Side-chain swaps in a nanobody against an SseB domain protein

The target is an SseB N-terminal domain-containing protein from Actinomycetes, possibly just one domain of it. The site spans strands, loops and nearby helices, and the binder is a nanobody that meets it with three loops, CDR1, CDR2 and CDR3.

Target: MSYSVFVQRFAHGDAAPMDDALAQELLAPYVVRSEPEFGFVRIAASDGGRADVYASPGSLMVSRFSWGGILDVLAGLVERLDAVLLLQEGVAVLATAGQRAHLPPELQPDAVVVDLTGAAVRAVIEGL

Starting nanobody: QVQLVESGGGLVQPRGSLRLSCAASGFTLRFSGMSWYRQAPGKEREMVSTIYFNGNFINYSDSVKGRFTISRDNAKNTVYLHMNSLKPEDTAVYYCNAERIRGNPWGQGTQVTVSS

Every structure and outcome here is computed, with no experiment to confirm it. Numbering runs sequentially along each chain, without an antibody scheme.

Initially, CDR1 lies by target Q88 and P104 to L107, CDR2 covers the strands around target F6 and M61, and CDR3 reaches target Y3, E89 and I125 to L128. Each mutant is made from, and compared with, the best so far, called the working design.

Problem 1. What follows from Y to F at position 52 in CDR2, with R to K at position 100 and I to R at position 101 in CDR3?

Solution. This is a predicted loss. Binder I101 packs against target Y3, I125 and L128 and hydrogen-bonds through its backbone to E89, whereas R101 holds no lasting contact, perhaps because charge suits that greasy patch poorly. Binder F52 gives up target S4, and K100 only grazes E89. The starting design stays.

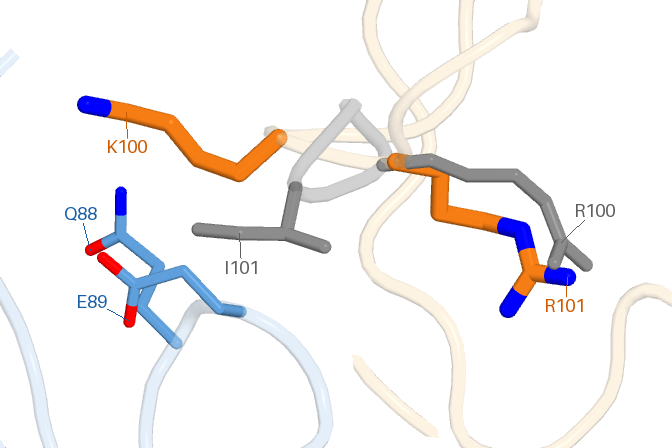
The swaps at 100 and 101 near target Q88 and E89, old binder overlaid on the new pose, with old side chains gray, new ones orange and target residues blue. Throughout, dashed lines are the polar contacts of just the one model drawn; the discussion ignores those that don't recur across predictions.

Problem 2. How does G to S at position 33 in CDR1 fare, with F to G at position 53 in CDR2 and I to V at position 101?

Solution. A large loss is predicted, and the mutant has no reliable pose. Glycine removes the ring that rests on target F6, Q8 and L86, and valine shortens the side chain at 101. Lost nonpolar packing is a plausible cause.

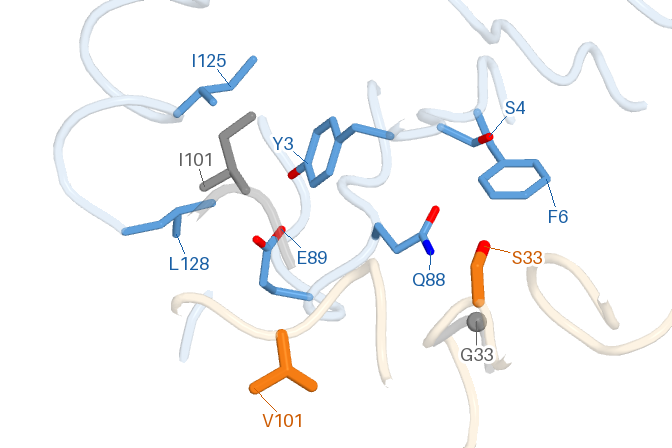
The swaps at 33 and 101 overlaid on the earlier pose, near target Y3, Q88 and I125.

Problem 3. What does S to H at position 32 in CDR1 do alone?

Solution. It brings a large predicted loss. Binder S32 hydrogen-bonds to the backbone of target Q88, but with histidine the nanobody cannot be placed with confidence. The bigger ring may not fit these particular surroundings.

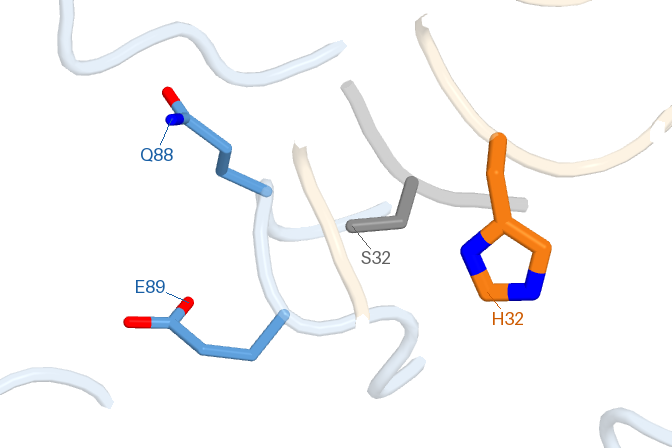
The swap at 32 beside target Q88 and E89.

Problem 4. What about F to W at position 53 and N to D at position 56 in CDR2, with I to Y at position 101?

Solution. The result is a predicted gain, and this becomes the working design. Binder W53 keeps the old ring's partners and adds target F10. Binder D56 hydrogen-bonds to target S56, which asparagine only brushes. Binder Y101 retains target Y3, I125 and the bond to E89, trading L128 for W67 and E126. Larger rings and a charged hydrogen-bond acceptor could all help, so the credit is shared.

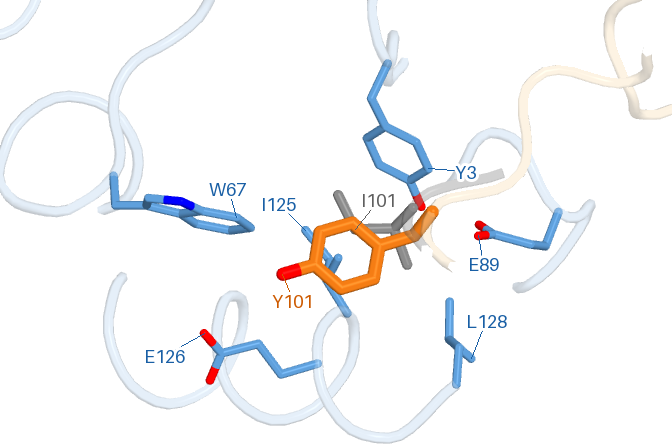
The swap at 101 among target Y3, W67, E89 and I125.

Problem 5. What comes of G to N at position 33, Y to I at position 52 and R to F at position 102 in CDR3?

Solution. The predicted loss is large, with no trustworthy pose. Binder Y52 has lain against target M1, S4, F6 and M61, a spread that isoleucine may not cover. Phenylalanine also lacks the donors with which binder R102 bonds to the backbone of target E126 and L128.

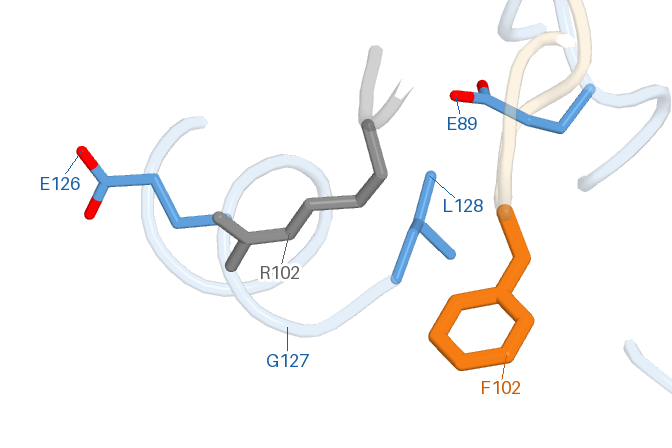
The swap at 102 overlaid on the earlier pose, near target E126 and L128.

Problem 6. How does S to G at position 35 in CDR1 fare, with E to R at position 99 in CDR3 and Y to V at position 101?

Solution. Together they give a large predicted loss. Binder V101 still touches target Y3 and I125 but leaves W67 and E126, and G35 loses a faint contact with M1. Binder R99 adds hydrogen bonds to target M1 and Q88, which apparently cannot make up for the lost packing or the reversed charge.

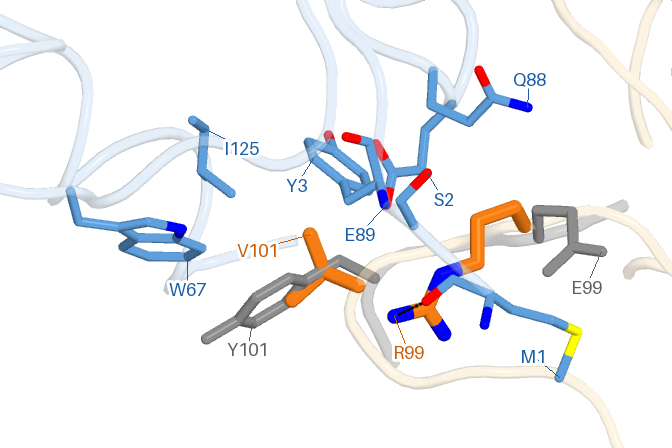
The swaps at 99 and 101 near target M1, Y3, W67 and Q88.

Problem 7. What follows from F to R at position 31 in CDR1, F to E at position 57 in CDR2 and E to K at position 99?

Solution. The mutant suffers a large predicted loss and lacks a dependable pose. In the working design, binder F31 packs against target P104, E106 and L107, and F57 against F6, Y54 and M61. Charged replacements probably suit these mostly nonpolar surfaces badly.

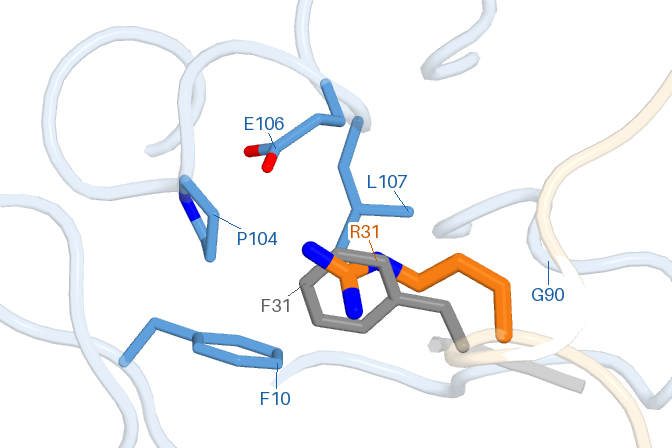
The swap at 31 overlaid on the earlier pose, near target P104, E106 and L107.

Problem 8. What about F to H at position 31, Y to V at position 52 and R to E at position 100?

Solution. A large predicted loss results, and the placement is uncertain. Histidine is more polar than the ring it replaces by target L107, and valine offers little surface to F6 and M61. Binder R100 lies against target E89, so glutamate there may be repelled.

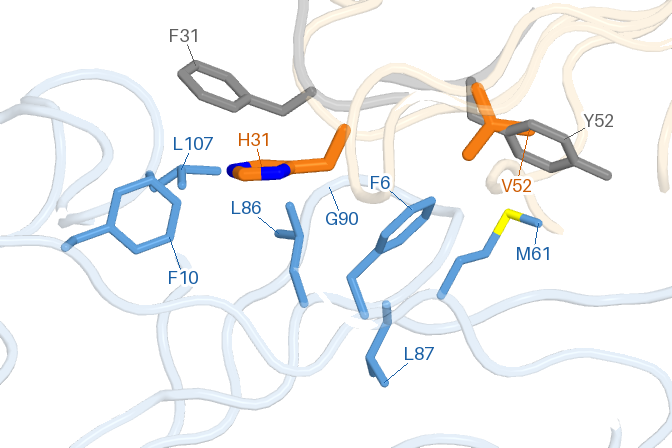
The swaps at 31 and 52 overlaid on the earlier pose, near target F6, M61 and L107.

Problem 9. What comes of R to H at position 30 in CDR1, F to M at position 57 and E to Y at position 99?

Solution. These amount to a large predicted loss, with no convincing pose. Histidine is a poor substitute in binder R30's salt bridge to target E106, and methionine lacks a flat face for F6 and Y54. Binder Y99 also changes what meets target M1 and Q88, so the blame cannot be assigned.

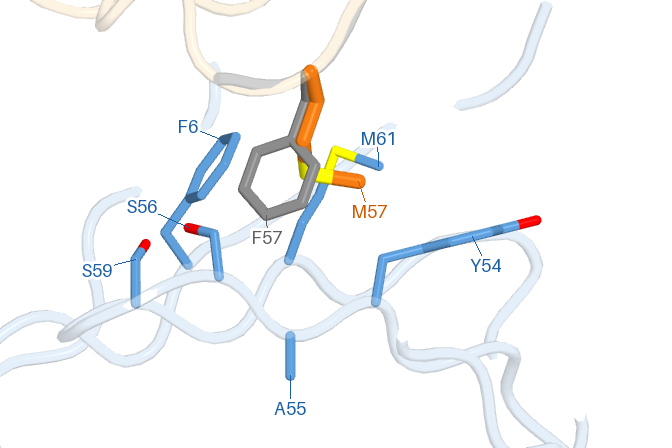
The swap at 57 overlaid on the earlier pose, near target F6, Y54 and M61.

Problem 10. How do G to F at position 33, Y to T at position 52 and Y to R at position 101 fare?

Solution. The prediction is a loss. Binder F33 gains packing against target M1, S4, F6 and Q88, while T52 lets go of S4 and M61. Binder R101 turns to target V91 and L128 and forms a salt bridge with D110, abandoning the tyrosine's patch and the bond to E89. The new contacts seem not to repay the old.

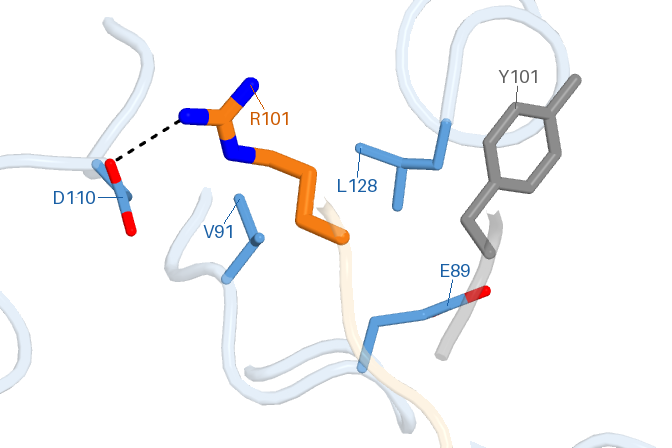
The swap at 101 near target E89, V91, D110 and L128, old binder overlaid on the new pose.

Problem 11. What does G to A at position 33 do alone?

Solution. It yields a predicted gain and joins the working design. Glycine hardly meets target Q88, whereas binder A33 forms a backbone-to-backbone hydrogen bond with it. Binder S32 loses its own bond to target Q88 and bonds to the backbone of E89. A methyl group cannot hydrogen-bond, so alanine presumably helps by steadying the loop.

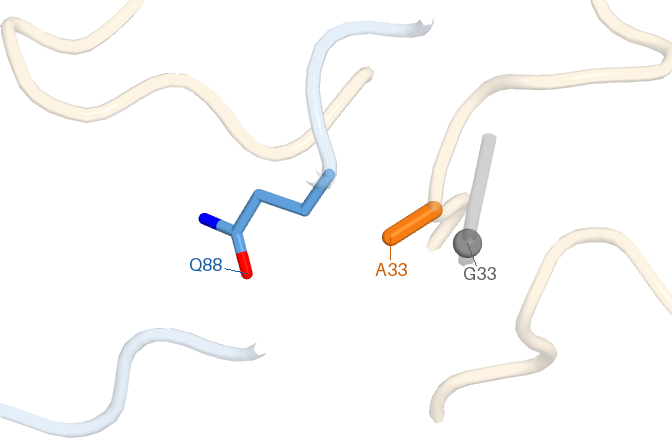
The swap at 33 beside target Q88.

Problem 12. What follows from D to E at position 56, F to S at position 57 and R to A at position 100?

Solution. A large loss is predicted, and no pose is credible. Serine strips away the ring lying on target F6, Y54 and M61, and alanine has little reach toward E89. Glutamate keeps the charge at 56 but may be too long for the bond to target S56.

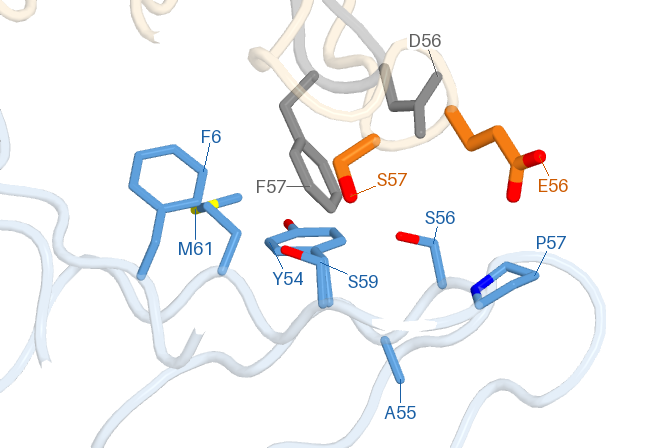
The swaps at 56 and 57 overlaid on the earlier pose, near target F6, Y54, S56 and M61.

Problem 13. What about S to P at position 32, D to L at position 56 and F to D at position 57?

Solution. The outcome is a large predicted loss, with a shifted pose. Binder P32 touches target E89 without serine's hydrogen bond, L56 loses target S56, and D57 leaves Y54 while putting charge against F6 and M61. Binder Y52 also parts from target M61, and Y101 from Y3, suggesting that the disturbance spreads.

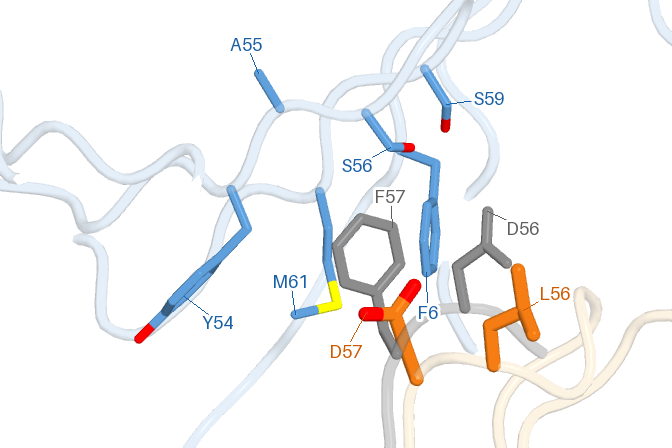
The swaps at 56 and 57 near target F6, Y54, S56 and M61.

Problem 14. What comes of W to E at position 53, F to L at position 57 and Y to F at position 101?

Solution. This makes for a large predicted loss, without a reliable pose. Glutamate replaces the ring against target F6, F10 and L86, and leucine removes another ring from F6. Phenylalanine at 101 drops only a hydroxyl, but its effect cannot be separated from theirs.

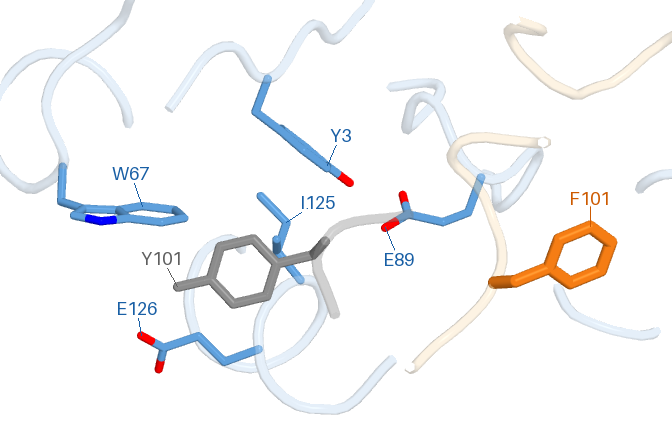
The swap at 101 overlaid on the earlier pose, near target Y3, W67 and I125.

Problem 15. How do S to H at position 32, G to P at position 55 in CDR2 and N to S at position 104 in CDR3 fare?

Solution. They produce a large predicted gain and are kept. Binder H32 hydrogen-bonds to the backbone of target Q88 and packs against E89, where serine bonds to the E89 backbone. Binder F31 gains a backbone bond with target G90, F57 adds S59, and W53 trades F10 for A15, while R30 loses a salt bridge to D14.

Neither binder position 55 nor 104 holds a target contact before or after, so contacts do not explain their part, though proline may stiffen CDR2. The same histidine swap fares badly alone in the starting design, so its effect seems to depend on the other changes.

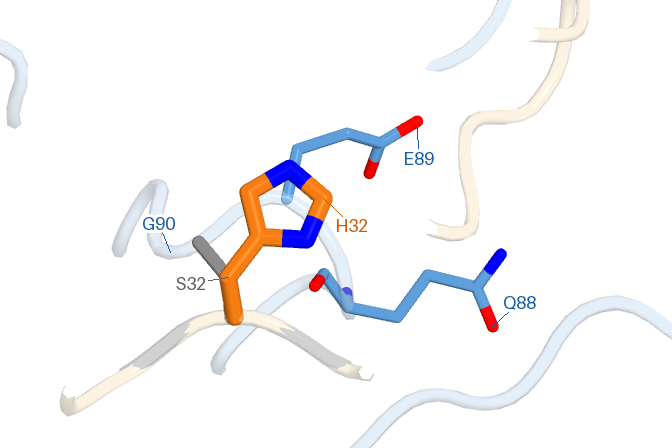
The swap at 32 beside target Q88, E89 and G90.

This mutant is the best overall, a large predicted gain over the start with a confidently modelled interface. It carries H32, A33, W53, P55, D56, Y101 and S104.

Final nanobody: QVQLVESGGGLVQPRGSLRLSCAASGFTLRFHAMSWYRQAPGKEREMVSTIYWNPDFINYSDSVKGRFTISRDNAKNTVYLHMNSLKPEDTAVYYCNAERYRGSPWGQGTQVTVSS

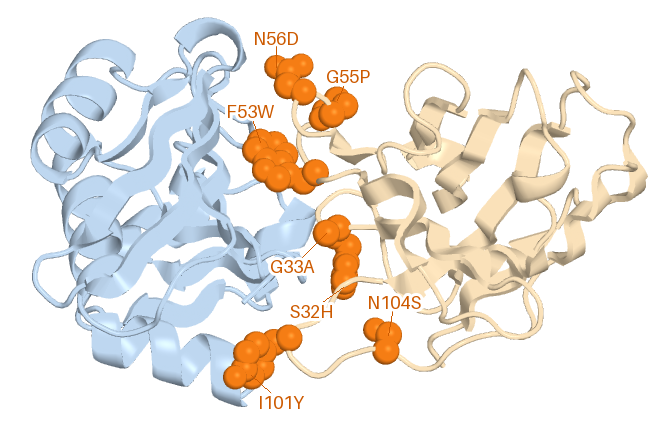
The final complex, target pale blue and binder pale orange, with side chains that differ from the start as orange spheres.

For this target, the predictions favor aromatic side chains at binder positions 52, 53 and 57 around target F6, phenylalanine at 31 against P104 and L107, and tyrosine at 101 against Y3, W67 and I125. They favor backbone hydrogen bonds along target Q88 to G90, with alanine at 33 and, in the final setting, histidine at 32. Around these, the favored design has arginines at 30, 100 and 102 facing target E106, E89 and the E126 backbone, and aspartate at 56 for target S56.

The predictions argue against shrinking or charging the aromatic positions, and against giving up their packing for new polar contacts. Most swaps come in groups, however, so these preferences are firmer as a pattern than for any single residue.